The target is thioredoxin-dependent peroxiredoxin.

Target sequence: MLEKGQVAPDFTLLDSDGKEVSLSDHKGQWVVLYFYPRDNTSGCTKEACDFTETLPQFQELGCTVLGVSPDSVKSHKKFQEKHGLKVRLLSDPEREVLKAYGAWGKKKNYGKEYEGVIRSTYIIDPDGKVAWNWKNVRVRTKRKGQEVRHADAVLEKLKELETGWQKS

Starting minibinder: QEQQELAGLSPAARRFRRSQRRILRQEPRGLSPRELEELAEYFLRQARREGVDFETFDEDQLEDDLYQIFEQ

Predicted structure:
């Protein structure tokens, strides 16, 4: 897991249209980079829809939102079309970026040991450094009886970080 | 034998088992009805051993976990 203040590893991945996207293309902007296990599962769909709904607020703060999974470019395109997703999705089929960000690892659930995606989210500052992270993300949680969406928690943290940002 | 185990389940544990069955039915390899019930029972037993809170379990997390297990 990358920690606050570390330089975020650069990468180049394909989006759902087959276009190359690099982290370094976004220097000077805030980046939300989230890692999810698999297209079309209930949690992954909720997460992508939640980020799609909040995307205008991220954009207003000068922030790009990128989702990463091991699914193919074609799978991401179908996923976006099926659910009306506006969030940009990047394909990491070799799991290189997932591993570099600590979002791939050993898991043990229900008596089974396996490797898989660790649902994670990073906020990367305009200098390309990790500003914040969430590990083992729950897409929806409850606080005081109210449902809290992870995307809203990320937006709230971004607003806090943006307010305190000192340009380099 | 399955009926006895189902009859002993709390309402929350029954909801958990229903979620497992729904997820397992979506498995692309295709499970026979017997295989589906055997796997659902196995995962229920493991969930009990691991202390899963059936009143508050995250169905989305269960789905993610099961799919990743089967992708191995």
């Amino acid at each position: 897991m990358l920690e606050k203040g570390q330089v975020a590893p650069d990468f180049t991945l394909l989006d759902s249209d087959g276009k190359e996207v690099s982290l370094s293309d976004h220097k000077g902007q805030w980046v939300v980079l989230y890692f999810y296990p698999r297209d079309n599962t209930s949690g992954c769909t909720k997460e992508a829809c939640d980020f799609t709904e909040t995307l205008p607020q991220f954009q207003e703060l000068g922030c790009t939102v990128l989702g990463v999974s091991p699914d193919s470019v074609k799978s991401h395109k179908k996923f976006q079309e099926k659910h009306g997703l506006k969030v940009r999705l990047l394909s990491d089929p070799e799991r290189e970026v997932l591993k570099a960000y600590g979002a791939w690892g050993k898991k043990k659930n229900y008596g089974k040991e396996y490797e898989g995606v660790i649902r994670s989210t990073y906020i990367i500052d305009p200098d390309g450094k990790v500003a914040w992270n969430w590990k083992n993300v729950r897409v929806r949680t409850k606080r005081k009886g109210q449902e809290v969406r992870h995307a809203d928690a990320v937006l709230e943290k971004l607003k806090e970080l943006e307010t305190g940002w000192q340009k380099s | 034998q399955e009926q006895q185990e189902l009859a002993g389940l709390s309402p929350a544990a029954r909801r958990f088992r229903r979620s497992q069955r729904r997820i397992l039915r979506q498995e692309p390899r295709g499970l026979s009805p017997r295989e589906l019930e055997e796997l659902a029972e196995y995962f229920l037993r493991q969930a009990r051993r691991e202390g899963v809170d059936f009143e508050t379990f995250d169905e989305d997390q269960l789905e993610d976990d099961l799919y990743q297990i089967f992708e191995q």

All structures and binding effects described here are computed predictions, not measurements.

Problem: What happens to binding if we go with p.Glu71Met?

Solution: Predicted binding is roughly unchanged, so the starting design remains the baseline. Binder Glu71, in helix 4, forms a salt bridge with target Arg38, whereas methionine finds no lasting partner. A new bridge between binder Asp58 and target Arg138 may compensate.

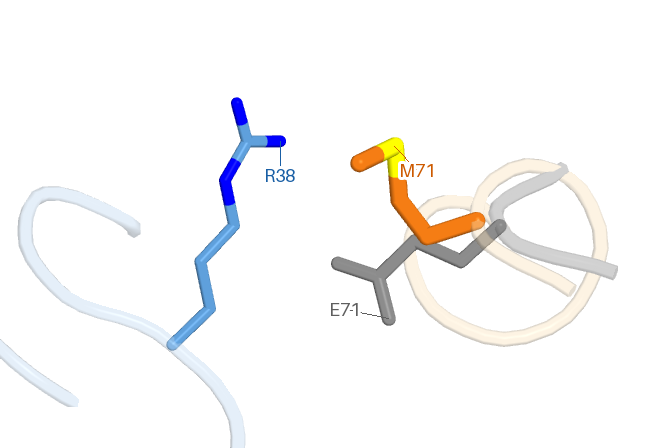
Mutation p.Glu71Met near target Arg38, with the old side chain gray, the new one orange and the target blue. These views use one predicted model apiece and draw its polar contacts as dashes; the text follows the consensus of the predictions, so the two can differ.

Problem: Does p.Tyr42Phe reduce binding to the target?

Solution: No, predicted binding holds, and the baseline stays. Without its hydroxyl, this helix 3 residue loses a hydrogen bond to the backbone of target Tyr110 but still rests against target Lys112. That bond seems dispensable.

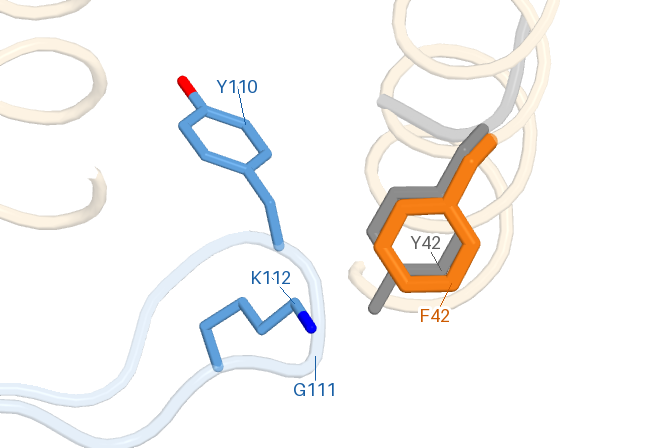
Mutation p.Tyr42Phe beside target Tyr110, Gly111 and Lys112.

Problem: If we introduce p.Glu63Asn and p.Gln68Lys, should we expect improvement?

Solution: No, expect a steep decline. In the baseline's helix 4, Glu63 and Gln68 hydrogen-bond to the target backbone at Ser42 and Val117, respectively. The mutant cannot be placed reliably on the target, so its contacts offer no explanation, and it is dropped.

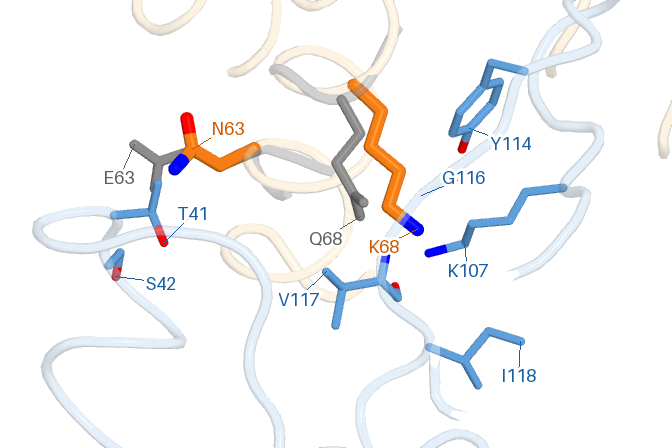
Mutations p.Glu63Asn and p.Gln68Lys overlaid on the baseline pose, near target Thr41, Ser42, Lys107, Tyr114 and Val117.

Problem: Classify the p.Asp60Phe and p.Gln68Asp mutant as affinity-enhancing, affinity-reducing or neutral.

Solution: It is predicted to enhance affinity and becomes the baseline. In helix 4, Phe60 gives up aspartate's hydrogen bond to target Ser42 and salt bridge to target Lys46, but still touches both and now reaches target Val139 and Arg140. Binder Asp68 trades the backbone bond to target Val117 for salt bridges with target Arg38 and Lys107. Binder Thr56 and Asp58 also engage target Arg138. Wider packing and charge pairing could each contribute.

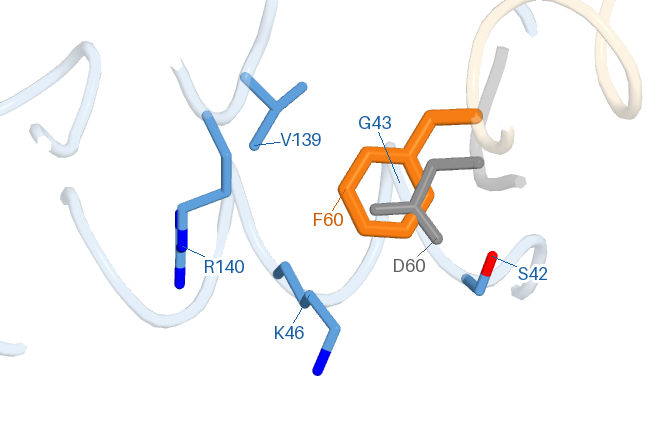
Mutation p.Asp60Phe among target Ser42, Gly43, Lys46, Val139 and Arg140.

Problem: Would the binder bind better or worse after p.Glu71Tyr and p.Gln72Glu?

Solution: Worse, by prediction, so neither is kept. Tyr71 forfeits the salt bridge to target Arg38, while the binder's terminal residue 72 leaves target Tyr114 and only grazes that arginine. Either loss may matter.

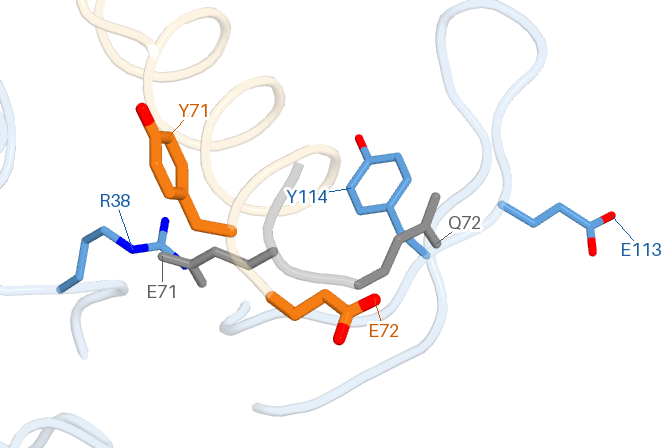
Mutations p.Glu71Tyr and p.Gln72Glu near target Arg38, Glu113 and Tyr114.

Problem: What happens to binding with p.Asp64Asn?

Solution: Predicted binding gets much weaker, and the baseline stands. Asp64, in helix 4, lies against target Pro37 and pairs with target Arg119; the mutant has no dependable bound arrangement. Asparagine is similar in size but neutral, which suggests that the charge is crucial.

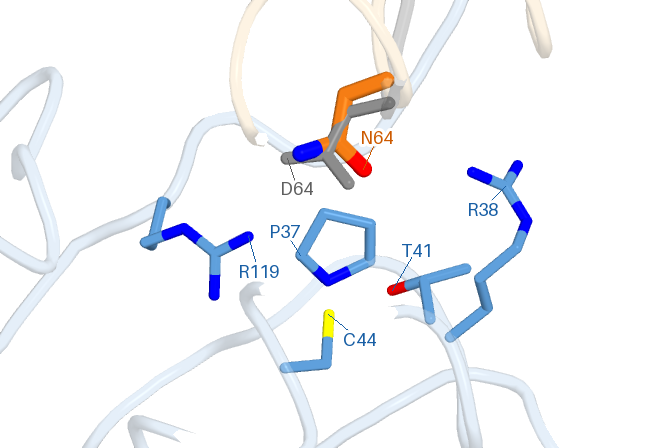
Mutation p.Asp64Asn overlaid on the baseline pose, near target Pro37, Thr41 and Arg119.

Problem: Do p.Phe43Met and p.Gln46Asp reduce binding?

Solution: Yes, predicted binding falls sharply, and both are discarded. These helix 3 positions still touch target Tyr110, and Asp46 adds hydrogen bonds to the target backbone at Tyr110 and Gly111. However, binder Tyr42 loses its hold on target Tyr110 and Lys112, and binder Ala47 leaves that tyrosine. The new bonds may come at the expense of the surrounding fit.

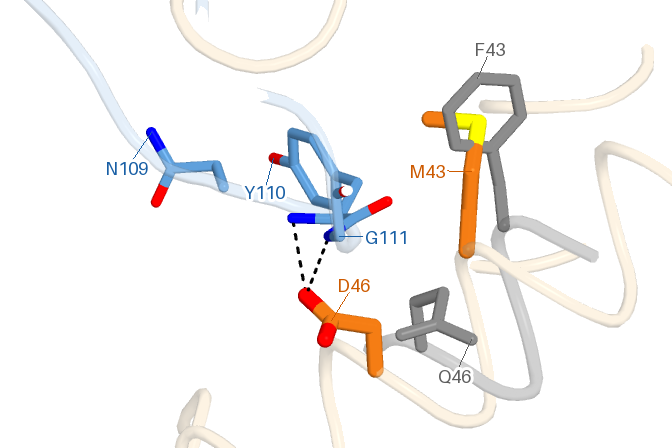
Mutations p.Phe43Met and p.Gln46Asp beside target Asn109, Tyr110 and Gly111.

Problem: Should we expect p.Phe43Trp to improve the binder?

Solution: No, expect a decline; Phe43 stays. Tryptophan retains contact with target Tyr110 and reaches target Lys112, but binder Tyr42 loses its interactions with both. The larger ring may crowd its neighbor.

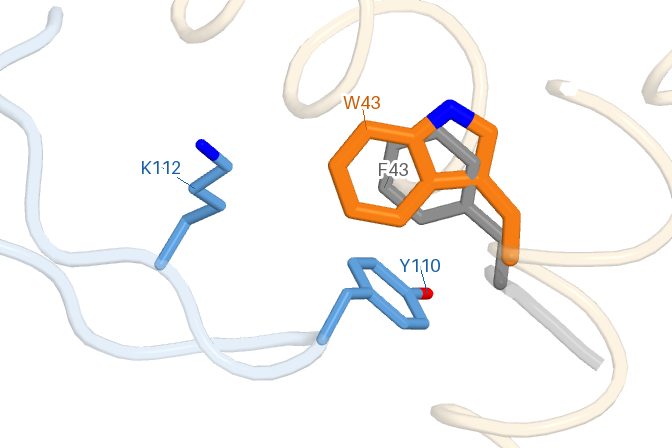
Mutation p.Phe43Trp beside target Tyr110 and Lys112.

Problem: Is the p.Tyr42His and p.Ile69Val mutant affinity-enhancing, affinity-reducing or neutral?

Solution: It is modelled as affinity-reducing and is set aside. His42 keeps neither of tyrosine's contacts, and Val69, in helix 4, shifts from target Tyr114 toward target Asn109 and Tyr110. Binder Ala47 and Leu62 lose touch with target Tyr110, and new contacts nearby apparently do not make up the difference.

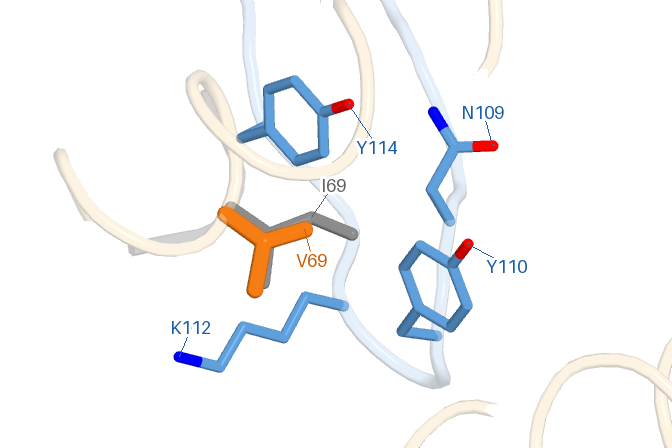
Mutation p.Ile69Val among target Asn109, Tyr110, Lys112 and Tyr114.

Problem: Would binding be better or worse after p.Gln46Lys and p.Glu50Leu?

Solution: Far worse, as computed, so the baseline is unchanged. In helix 3, Lys46 only brushes target Tyr110, where glutamine sits snugly. Leu50 touches that tyrosine but cannot reproduce glutamate's hydrogen bonds to the target backbone at Tyr110 and Gly111. Both mutations also make the binder more positive, which may suit this lysine-rich target region poorly.

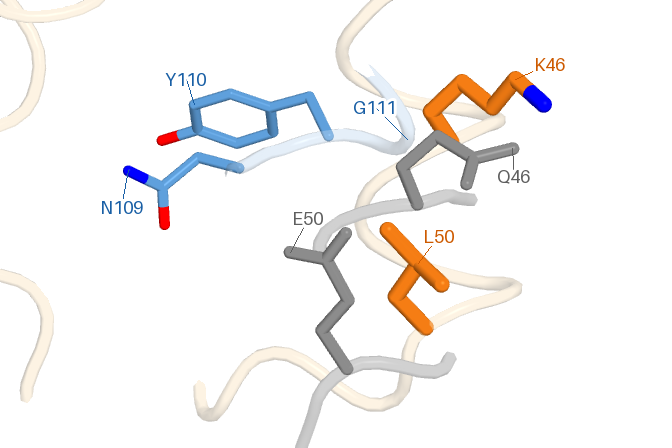
Mutations p.Gln46Lys and p.Glu50Leu beside target Asn109, Tyr110 and Gly111.

Problem: What happens if we go with p.Phe43Met and p.Asp58Asn?

Solution: Little changes in predicted binding, and neither is adopted. Met43 preserves contact with target Tyr110, while binder loop residue 58 loses its salt bridge to target Arg138 but stays against it. This hints that the earlier decline with Met43 owes more to Asp46, or to that combination.

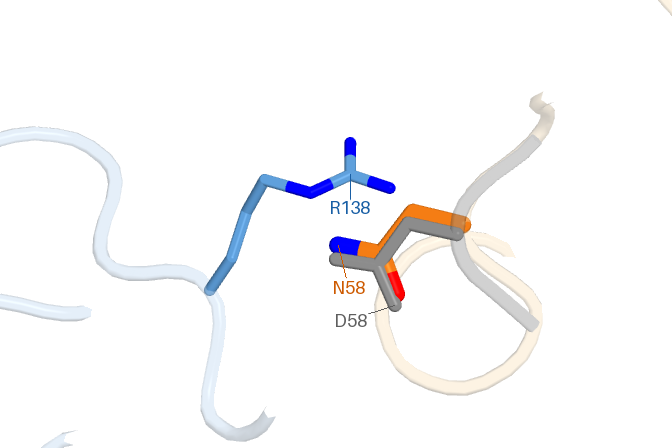
Mutation p.Asp58Asn beside target Arg138.

Problem: Does p.Glu63Gly reduce binding?

Solution: Yes, it reduces predicted binding, so Glu63 stays. Glutamate nestles against target Thr41 and Ser42, hydrogen-bonding to the serine's backbone and side chain. Glycine holds none of these contacts, and its flexibility may also loosen helix 4.

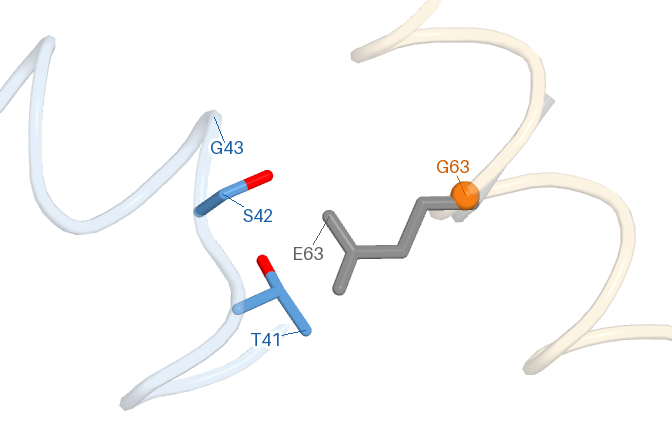
Mutation p.Glu63Gly near target Thr41, Ser42 and Gly43.

Problem: If we introduce p.Glu27Leu, should we expect improvement?

Solution: Yes, improvement is expected, and Leu27 joins the baseline. Neither side chain at this binder loop position steadily touches the target, so contacts do not explain the gain. An effect on the binder's own fold is possible.

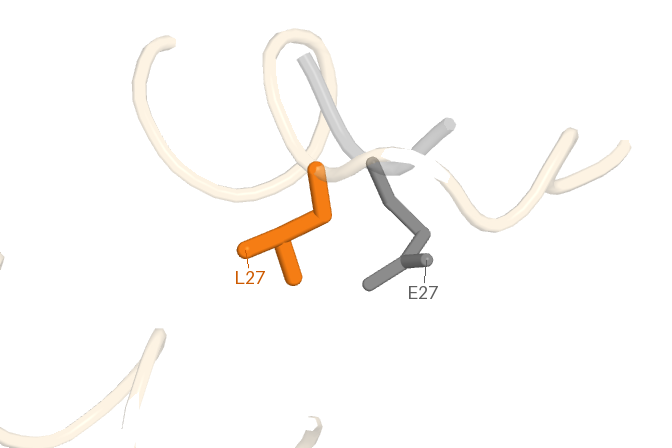
Mutation p.Glu27Leu, with no target residue close enough to draw.

Problem: Classify the p.Arg17Tyr and p.Gln20Leu mutant as affinity-enhancing, affinity-reducing or neutral.

Solution: It is affinity-enhancing by prediction, and both mutations enter the baseline. These helix 2 positions lack persistent target contacts before and after. More hydrophobic side chains might stabilize the binder's helices, but the interface reveals no cause.

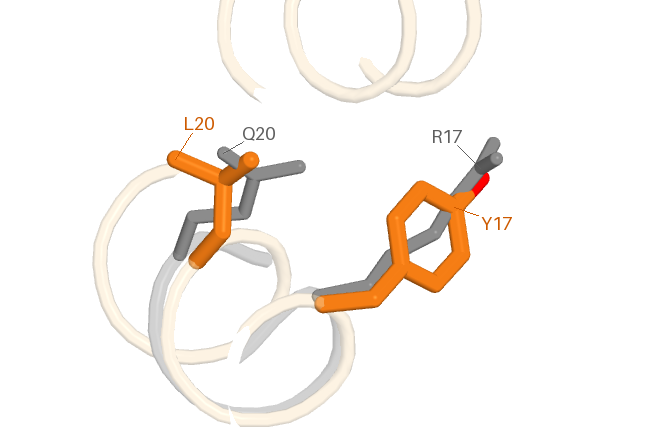
Mutations p.Arg17Tyr and p.Gln20Leu, with no target residue close enough to draw.

Problem: Would the binder bind better or worse after p.Leu62Tyr and p.Asp68Asn?

Solution: Much worse, according to the prediction, and neither is retained. Position 62, in helix 4, still meets target Tyr110. Asn68 replaces the salt bridges to target Arg38 and Lys107 with a hydrogen bond to the arginine. Lost charge is a plausible cause, though tyrosine's bulk may contribute.

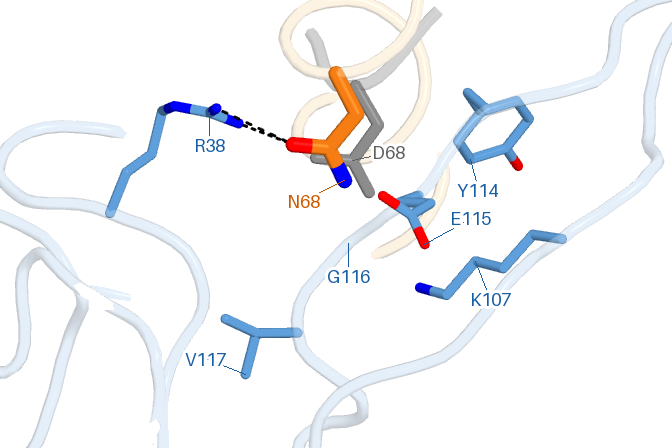
Mutation p.Asp68Asn near target Arg38, Lys107 and Tyr114.

Problem: What happens to binding with p.Asp58Asn and p.Asp65Asn?

Solution: Computed binding gets weaker, so both aspartates stay. Asn58 loses the salt bridge and most contact with target Arg138, which also loses its bond to the backbone of binder Thr56. Asn65, in helix 4, still hydrogen-bonds to target Tyr114 but leans on target Asn109 instead of Tyr110 and Tyr114. Since Asn58 is tolerated alongside Met43, position 65 or the combined charge loss may be responsible.

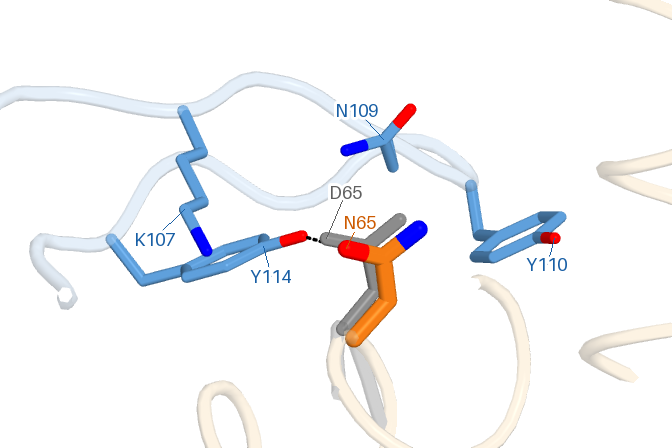
Mutation p.Asp65Asn among target Lys107, Asn109, Tyr110 and Tyr114.

Problem: Do p.Glu50Asp and p.Glu71Asp reduce binding?

Solution: No, modelled binding holds, and the baseline is kept. Asp50 touches less of the target but retains the backbone bond to target Tyr110, while Asp71 still pairs with target Arg38. Shorter acids seem sufficient here.

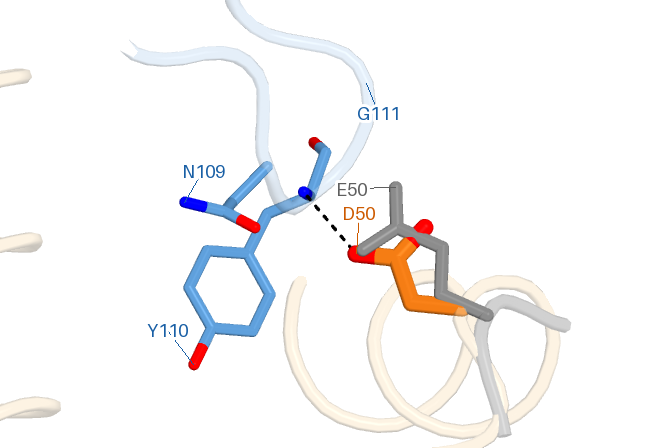
Mutation p.Glu50Asp beside target Asn109, Tyr110 and Gly111.

Problem: Should we expect improvement from p.Leu27Glu and p.Asp68Gln?

Solution: No, expect a decline, leaving the baseline in place. Both restore starting residues. Gln68 regains its backbone bond to target Val117 but surrenders the salt bridges to target Arg38 and Lys107. Binder position 27 remains out of contact, yet leucine there helps on its own, so the lost bridges need not explain everything.

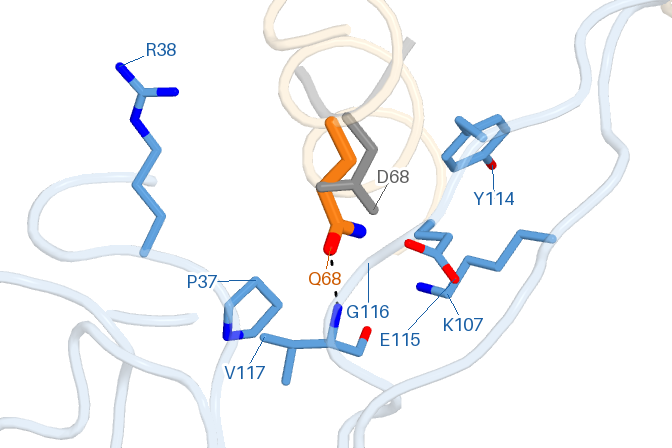
Mutation p.Asp68Gln near target Arg38, Lys107, Tyr114 and Val117.

Problem: Is the p.Glu63His and p.Asp65Ile mutant affinity-enhancing, affinity-reducing or neutral?

Solution: It is predicted to reduce affinity greatly and is not kept. His63 preserves the backbone bond to target Ser42 but loses those to the serine's side chain and target Gly43. Ile65 cannot hydrogen-bond to target Tyr114, and the binder loop's grip on target Arg138 loosens. Removing both acids probably spoils the match to this basic surface.

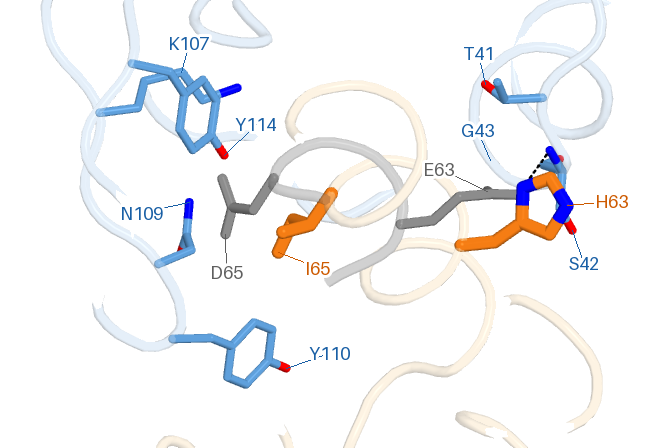
Mutations p.Glu63His and p.Asp65Ile near target Ser42, Gly43, Tyr110 and Tyr114.

The best design overall carries p.Arg17Tyr, p.Gln20Leu, p.Glu27Leu, p.Asp60Phe and p.Gln68Asp, and is predicted to bind far better than the start, with a confidently modelled interface.

Final sequence: QEQQELAGLSPAARRFYRSLRRILRQLPRGLSPRELEELAEYFLRQARREGVDFETFDEFQLEDDLYDIFEQ

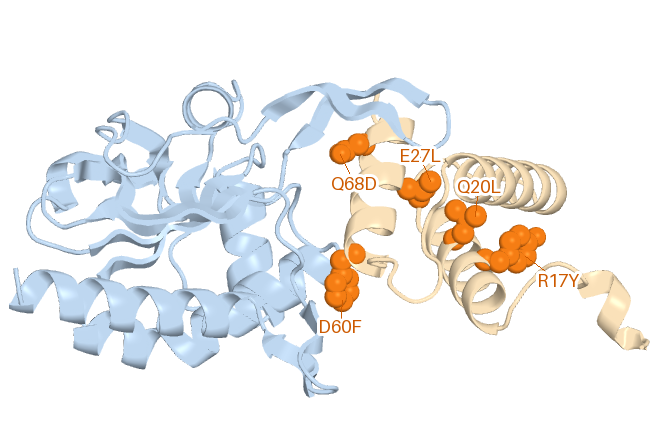
The final complex, with the target pale blue, the binder pale orange and side chains that differ from the start as orange spheres.

The predictions favor an acidic helix 4 on the binder. The clearest cases are Asp64, paired with target Arg119, and Glu63, bonded to target Ser42 and Gly43. Double mutants also support Asp68 between target Arg38 and Lys107, Asp65 beside target Tyr114, and an aromatic Phe60 reaching target Val139 and Arg140.

On helix 3, they favor a close fit around target Tyr110 and Lys112: tyrosine or phenylalanine at 42, phenylalanine or methionine at 43, glutamine at 46 and an acid at 50. Away from the interface, they prefer binder Leu27 and the combination of Tyr17 and Leu20. The salt bridges from binder positions 58 and 71 appear more negotiable.

The predictions argue against neutralizing binder Asp64, stripping the side chain from Glu63 or enlarging Phe43 to tryptophan. Combinations that charge position 46, remove the acid at 65 or 68, or shrink both Tyr42 and Ile69 also fare poorly, even when new contacts appear.